The nanobody covered a largely acidic surface of the DUF1877 domain-containing protein from Corynebacterium glaucum. The site ran from a strand near the target's N terminus, across a hydrophobic patch and a carboxylate-rich loop, to a helix lined with aspartates.

The target sequence was: MPTTESSSAHWALPTTNNVMDIPFYISMPAADYPDFLATDGESRFEITTEALEEENLPVEDIDKMHFVTEELLAKILDADTAHAIIYGTLTLEDPGYDEIFANSPEDAARLAAILNNINHDEIEDSLAIYDLTDIYNDARDRGDAIITVWG

The starting nanobody sequence was: EVQLLESGGGLVQPGGSLRLSCAASGFTISDYSLSWVRQAPGKGPEWVSGIRKRSGLTYYARSVEGRFTISRDNSKNTLYLQMNSLRAEDTAVYYCAKKSYRRIGRHIWRLYHRGQGTLVTVSS

The two are predicted to dock like this:
């Protein structure tokens, strides 16, 4: 029997290298951030899954560009700042769960300022740097933290 | 609740032009990076063009660069694709697309919400 399809449709585009995880950036309200830090791995996994699947928080990615973009940022800034932008200033480790990275609202705003000051006239640009700048600017404008999950 | 409705497709001769529209509801288009994706008969989906949410910076596949222009009208919540100098190879169903995600185990898959699509046929 034919199945009636809903008005929405989806593709799962093959973009993954199955041996490589990529980062996903979740913008989290400052009011929720302290509880997110204080809870456990199961709750963090559930919260981040809900953000990804229910679209109740902004989520973005930069595809497989993270290695190239981190290398470029490290050259034009420094390694610690590049790592903070791609991963986060805080690592959350929970037994049985993958690491989650975070930038506090204050760190996200600071990193946004750094990204906005990059002189694009004198470097090889990456579209991912523009994407990251948009991600961090949006978080700063809302006063959000950024939670980064890899998958 | 998220809906994307593509329109503007049709039959056109090689060298001709069409403008596609994508009316969005359930979200504000300027808050998301959006794309046009096409699917020719018997082929997989092919990314065509994208527009970045905040800056409005546009991107194009090499096969359409210089011929196609993506744009948006935020007041109408509508995305457009102006297609010029059309070729037979451009024949496809065209979809506008908004990213979403699904977590299966530890893997995160990117999904693209799309509408029903609009058929573009380039033929003599």
């Amino acid at each position: 029997m034919p199945t009636t399809e809903s008005s929405s449709a989806h593709w799962a585009l093959p973009t993954t290298n199955n041996v490589m995880d990529i980062p996903f950036y979740i913008s989290m309200p400052a009011a929720d951030y302290p509880d997110f830090l204080a809870t456990d791995g199961e709750s963090r996994f559930e919260i981040t899954t809900e953000a990804l699947e229910e679209e109740n928080l902004p989520v973005e990615d930069i595809d497989k560009m993270h290695f190239v973009t981190e290398e470029l940022l490290a050259k034009i800034l420094d390694a610690d700042t590049a790592h903070a932008i791609i991963y986060g200033t805080l690592t959350l480790e929970d037994p049985g769960y993958d690491e989650i990275f975070a930038n506090s609202p204050e760190d996200a705003a600071r990193l946004a300022a750094i990204l906005n000051n990059i002189n694009h006239d004198e470097i090889e640009d990456s579209l991912a740097i523009y994407d990251l700048t948009d991600i961090y600017n949006d978080a700063r404008d809302r006063g959000d933290a950024i939670i980064t999950v890899w998958g | 609740e998220v809906q994307l409705l593509e329109s503007g497709g049709g039959l056109v001769q090689p060298g001709g032009s069409l403008r596609l529209s994508c009316a969005a509801s359930g979200f504000t288009i300027s808050d998301y990076s959006l794309s046009w994706v096409r699917q020719a008969p018997g082929k997989g989906p092919e990314w065509v063009s994208g527009i970045r949410k905040r800056s409005g910076l546009t991107y194009y596949a090499r096969s359409v660069e210089g011929r196609f222009t993506i744009s948006r009208d935020n007041s109408k919540n509508t995305l457009y694709l102006q297609m010029n100098s059309l070729r037979a190879e451009d024949t496809a169903v065209y979809y506008c697309a908004k990213k979403s995600y699904r977590r299966i185990g530890r893997h995160i898959w990117r999904l693209y919400h799309r509408g029903q699509g609009t058929l573009v046929t380039v033929s003599s």

All structures and outcomes described here were computed, and none was confirmed by experiment. Residues were numbered sequentially along each chain, without an antibody numbering scheme.

In the starting model, CDR2 faced the target helix carrying D131, D134 and D138. CDR3 reached across target F24, L52 and the acidic loop, then paired with the target strand at W11, whose side chain rested on the nanobody framework. Each round mutated the reference, meaning the best design so far.

Round 1 introduced K53Y and L111I, and predicted affinity rose. In CDR2, lysine 53 had formed salt bridges with target E60 and D138. Tyrosine lay against both and hydrogen-bonded to D138, suggesting that a polar ring could serve this acidic edge without a charge. Isoleucine 111 kept target H10 but lost A12. Elsewhere, binder Y32 met target E55, and binder S33 bonded to E60. This design became the reference.

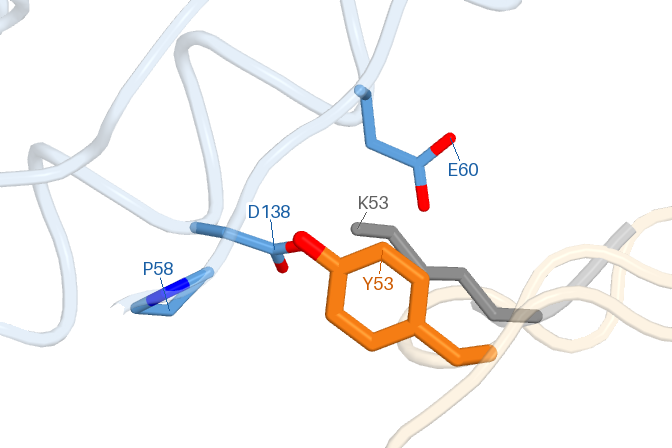
K53Y near target P58, E60 and D138, with the old side chain gray, the new one orange and target residues blue. In every panel, a dashed line is a polar contact in that particular model; the text follows the consensus of the predictions, so the two can differ.

Round 2 combined S55M, R103K and R106Y, and predicted binding was much weaker. Binder S55 had hydrogen-bonded to target D134, R103 to T48, T49 and the F45 backbone, and R106 had paired with D98. The mutant could not be placed reliably, so the loss of these polar contacts was only a possible cause.

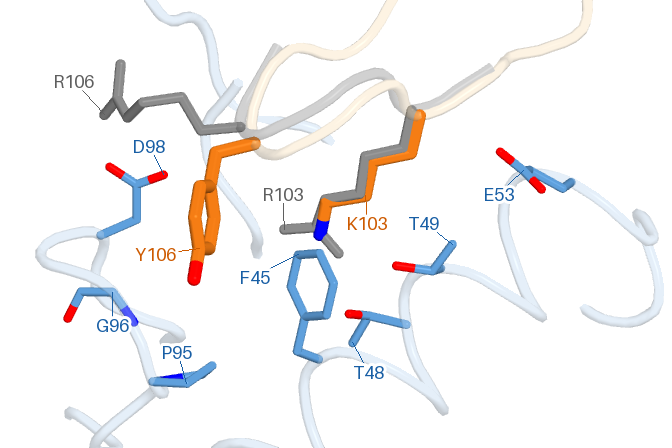
R103K and R106Y near target F45, T48, T49 and D98.

With R52N, Y59L, W109G and I111T in round 3, computed binding went down. The short, neutral N52 lost arginine's salt bridges to target E60, D131 and D134, while L59 retained L127 but had no hydroxyl for D131. In CDR3, contacts with target P14 and H10 also disappeared. No single loss could be blamed.

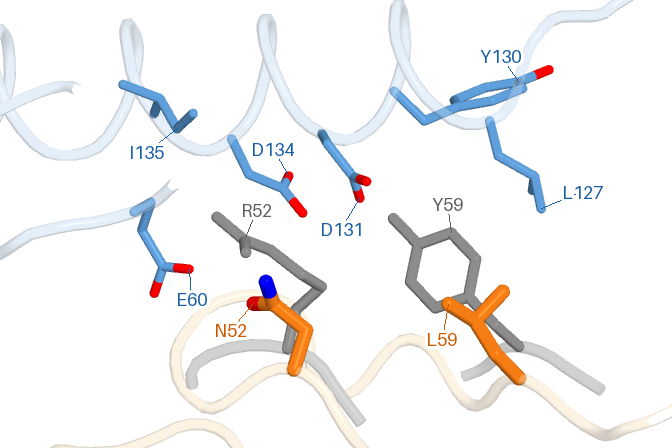
R52N and Y59L beside target E60, L127, D131 and D134.

In round 4, Y32H and R110I were together predicted to be neutral. Histidine 32 only grazed target E55. Isoleucine 110 gave up salt bridges to target D61 and D63, but preserved the backbone hydrogen bond with L13 and reached F24, so hydrophobic contact may have offset the lost charge pairing. The reference was retained.

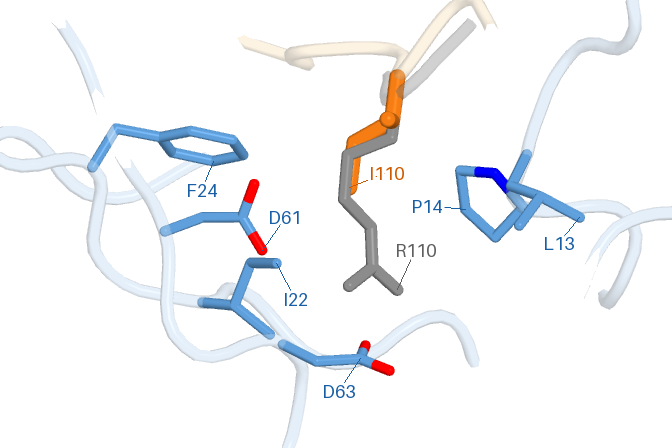
R110I among target L13, F24, D61 and D63.

Round 5 tested Y101L and G105S, and predicted affinity fell sharply. Binder Y101 had lain against target F24, L52, V59 and D61, hydrogen-bonding to the last. Leucine kept only F24 and L52. Position 105 brushed target F45 in both designs, which pointed to the tyrosine, able to join a hydrophobic patch to a carboxylate, as the likelier loss.

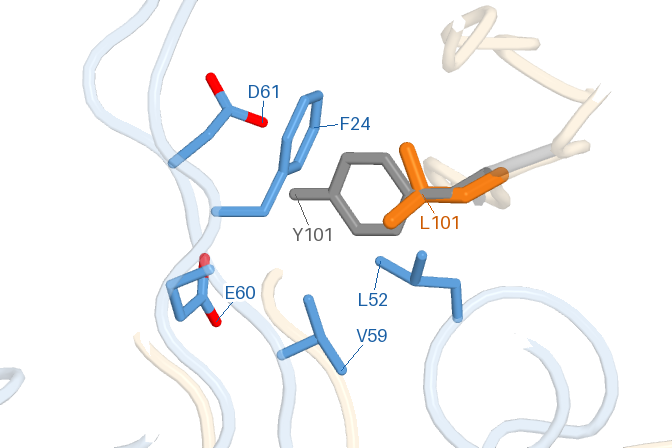
Y101L with target F24, L52, V59 and D61.

R103I and W109L, in round 6, made the nanobody less likely to bind, by the model. Isoleucine 103 sat against target T49, L52 and E53 and kept its backbone bond to E53, but could not replace arginine's hydrogen bonds to F45, T48 and T49. Leucine 109 lost tryptophan's contact with target P14.

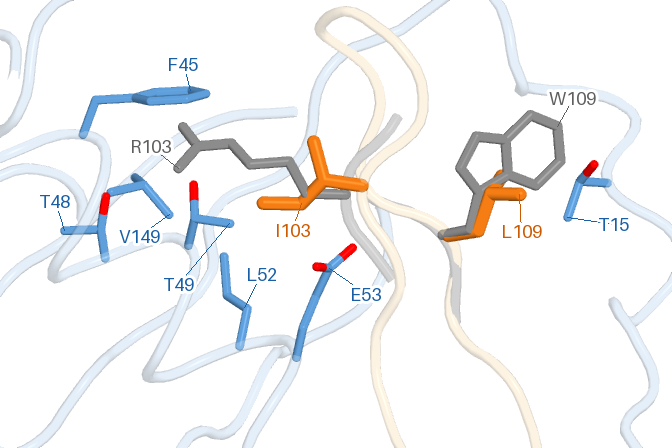
R103I and W109L near target T15, F45, T48, T49 and E53.

Round 7 brought R54P and S100F, with little change in computed binding. Proline 54 stayed against target D138 without the salt bridge to D141, and binder R52 lost its bridge to D131. New contacts of F100 with target H10, and of binder R110 with T15 and D61, may have compensated. Neither mutation was kept.

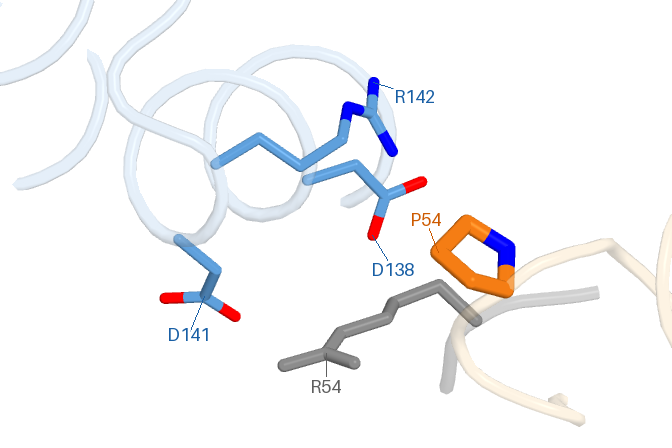
R54P beside target D138, D141 and R142.

G105P and Y112R in round 8 were predicted to be strongly deleterious. Binder Y112 had paired its backbone with target W11 and laid its ring on L13, while G105 lay at the fringe near F45. Proline might have distorted CDR3, or arginine suited the leucine poorly, but no dependable complex emerged to distinguish these possibilities.

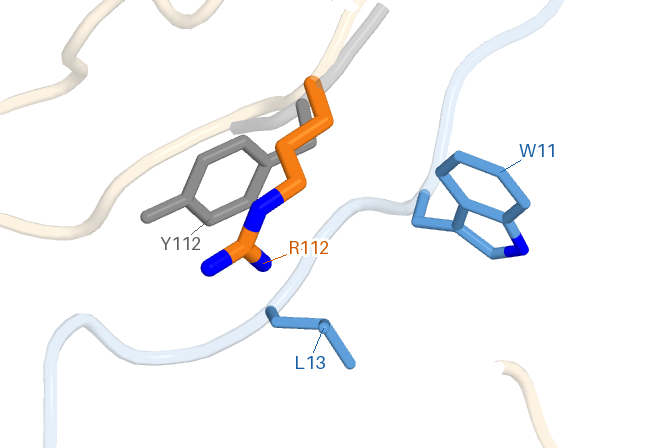
Y112R next to target W11 and L13.

After R54Y, S100G and R102K in round 9, predicted binding was stronger. Arginine 54 had touched target D138 and paired with D141. Tyrosine stretched along D134, N137, D138 and D141, hydrogen-bonding to D141 and, through its backbone, to D134. Positions 100 and 102 remained marginal, so broader coverage of the helix was the plausible gain, although binder R52 lost its bridges to E60 and D134. All three mutations entered the reference.

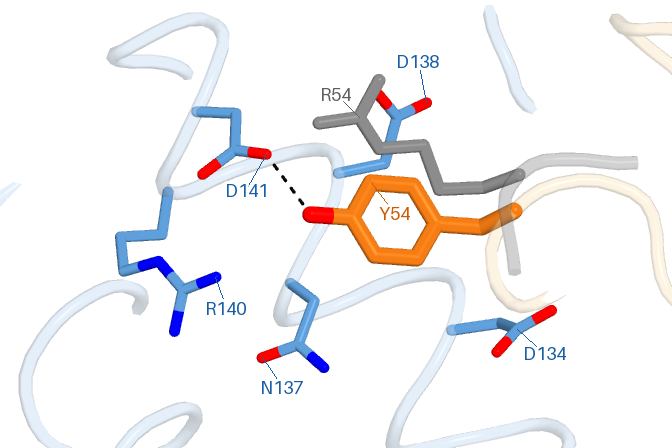
R54Y along target D134, N137, D138 and D141.

Round 10 paired R106I with R110Y, and predicted affinity fell. Binder R106 had bonded to the backbone of target G96 and leaned on Y97, whereas isoleucine merely skimmed G151. Tyrosine 110 replaced the salt bridges to target D61 and D63 with a hydrogen bond to D61. Because losing those bridges had been tolerated in round 4, suspicion fell on position 106 or on the bulk of the tyrosine.

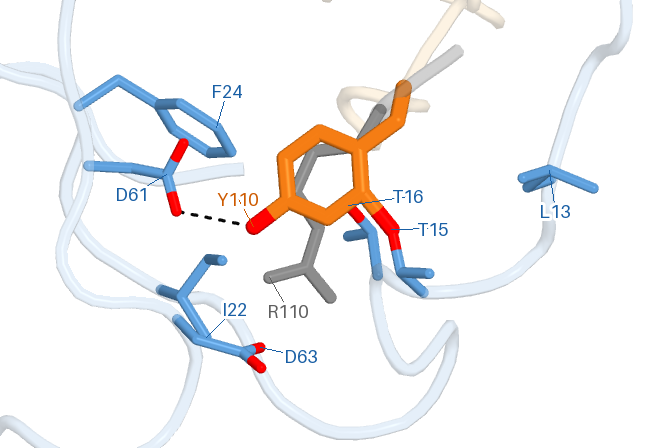
R110Y among target L13, T15, D61 and D63.

For Y53L, K99F and Y101L in round 11, computed binding went down steeply. Leucine 53 lost target D138, F99 lacked lysine's salt bridges to E60 and D61, and L101 again held only F24 and L52. The nanobody shifted on the target, as might be expected when hydrocarbon side chains replace the partners of several carboxylates.

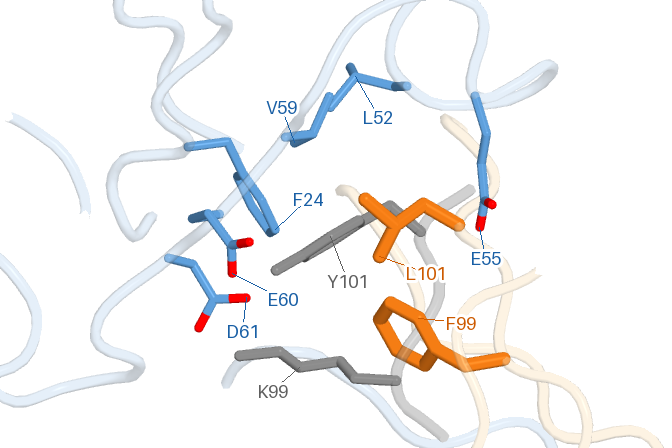
Y101L and K99F near target F24, L52, E60 and D61.

Round 12 applied Y54R, G100S and I108N, leaving the design far less likely to bind in the model. The first two were reversions, with R54 again paired to target D141, though close to the like charge of R140, and S100 bonded to E55. Asparagine 108 left the patch of target F24, L52 and G151 that isoleucine had covered. A polar amide probably suited that patch poorly, but its effect was not isolated.

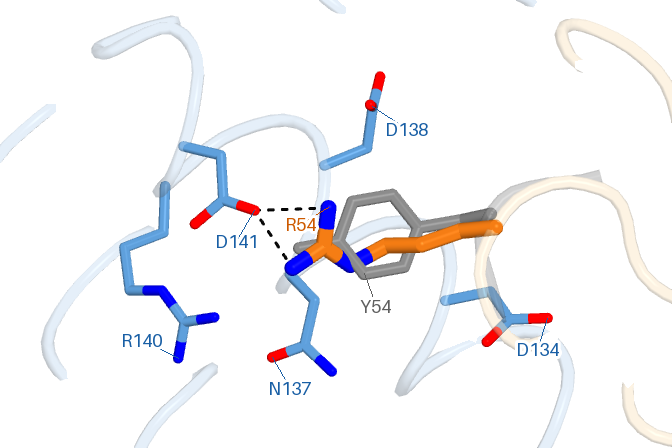
Y54R along target D134, D138, R140 and D141.

Y54N, R106I and H113T followed in round 13, and predicted binding was far weaker. Of tyrosine's contacts along the target helix, N54 preserved only D138. Isoleucine 106 again lost target G96 and Y97, and T113 lost histidine's hydrogen bond to H10. These separate losses may have added up.

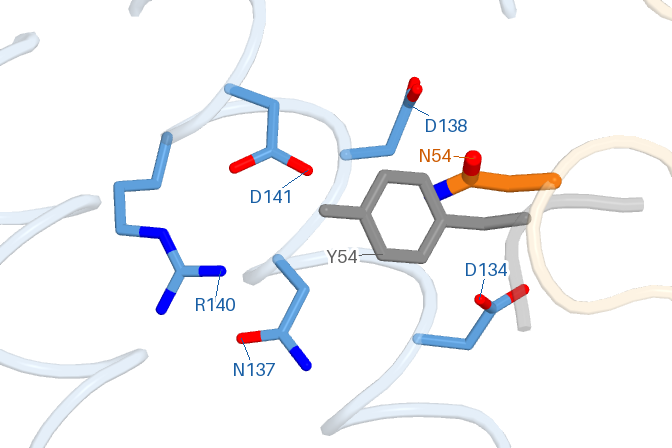
Y54N beside target D134, N137, D138 and D141.

In round 14, Y54S, G105P, W109F and Y112Q caused a large fall in predicted affinity. The replaced aromatic residues had covered the target helix, T15, and W11 and L13, respectively. No trustworthy arrangement was obtained, so new contacts could not be assessed. Round 8, which also combined G105P with replacement of Y112, had ended likewise.

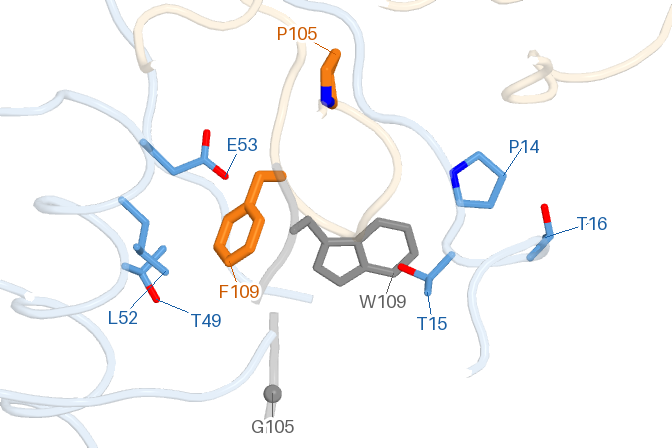
W109F and G105P near target P14, T15, T49 and L52.

Round 15 introduced Y32H, L57Y, W109L and I111F, and computed binding went up. Histidine 32 kept the hydrogen bond to the backbone of target E55 and also rested against that residue, while F111 stayed on H10. Positions 57 and 109 lost their contacts with target Y130 and T15. Binder Y53, K99 and R110 gained P58, L13 and I22, respectively, although Y53 lost its hydrogen bond to D138. These mixed changes did not clearly explain the gain. All four mutations were kept.

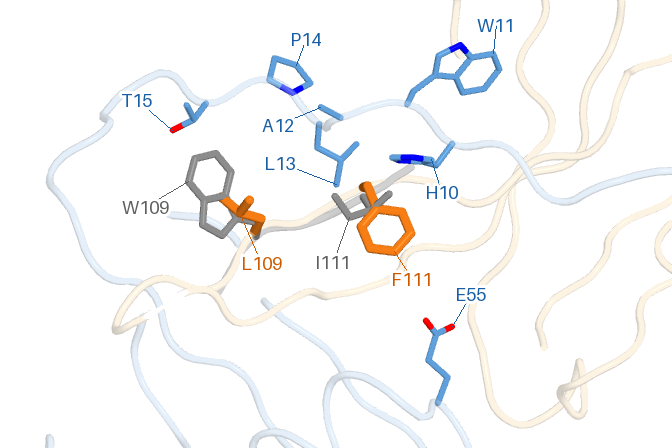
I111F and W109L near target H10, W11, P14 and T15.

This design was the best overall, with a confidently modelled interface and much stronger predicted binding than the start. It carried Y32H, K53Y, R54Y, L57Y, S100G, R102K, W109L and L111F.

Its sequence was: EVQLLESGGGLVQPGGSLRLSCAASGFTISDHSLSWVRQAPGKGPEWVSGIRYYSGYTYYARSVEGRFTISRDNSKNTLYLQMNSLRAEDTAVYYCAKKGYKRIGRHILRFYHRGQGTLVTVSS

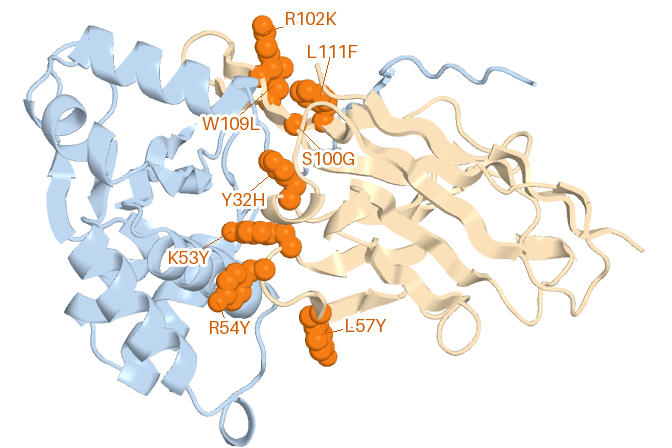
The final complex, with the target pale blue, the binder pale orange and side chains that differ from the start as orange spheres.

Because mutations always came in groups, preferences at single positions remained inferences. Against the target's acidic helix, the predictions favored tyrosines at binder positions 53 and 54, combining broad contact with polar groups, alongside R52 paired with target D131. In CDR3, they favored K99 facing target E60 and D61, Y101 linking the hydrophobic patch to D61, R103 donating hydrogen bonds around T48 and T49, and nonpolar I108 on F24 and L52. Binder Y112 and R114 paired with the target's N-terminal strand, while framework V37, P45 and Y95 enclosed its W11.

Positive charge was not needed everywhere on this acidic surface, since arginines 54 and 110 could each be replaced in some combinations. Binder positions 32, 100, 109 and 111 also tolerated change. The predictions disfavored combinations that stripped polar partners from positions 52, 99, 101, 103 or 106, put a small residue in place of Y54, made position 108 polar, or placed proline at 105 while removing Y112.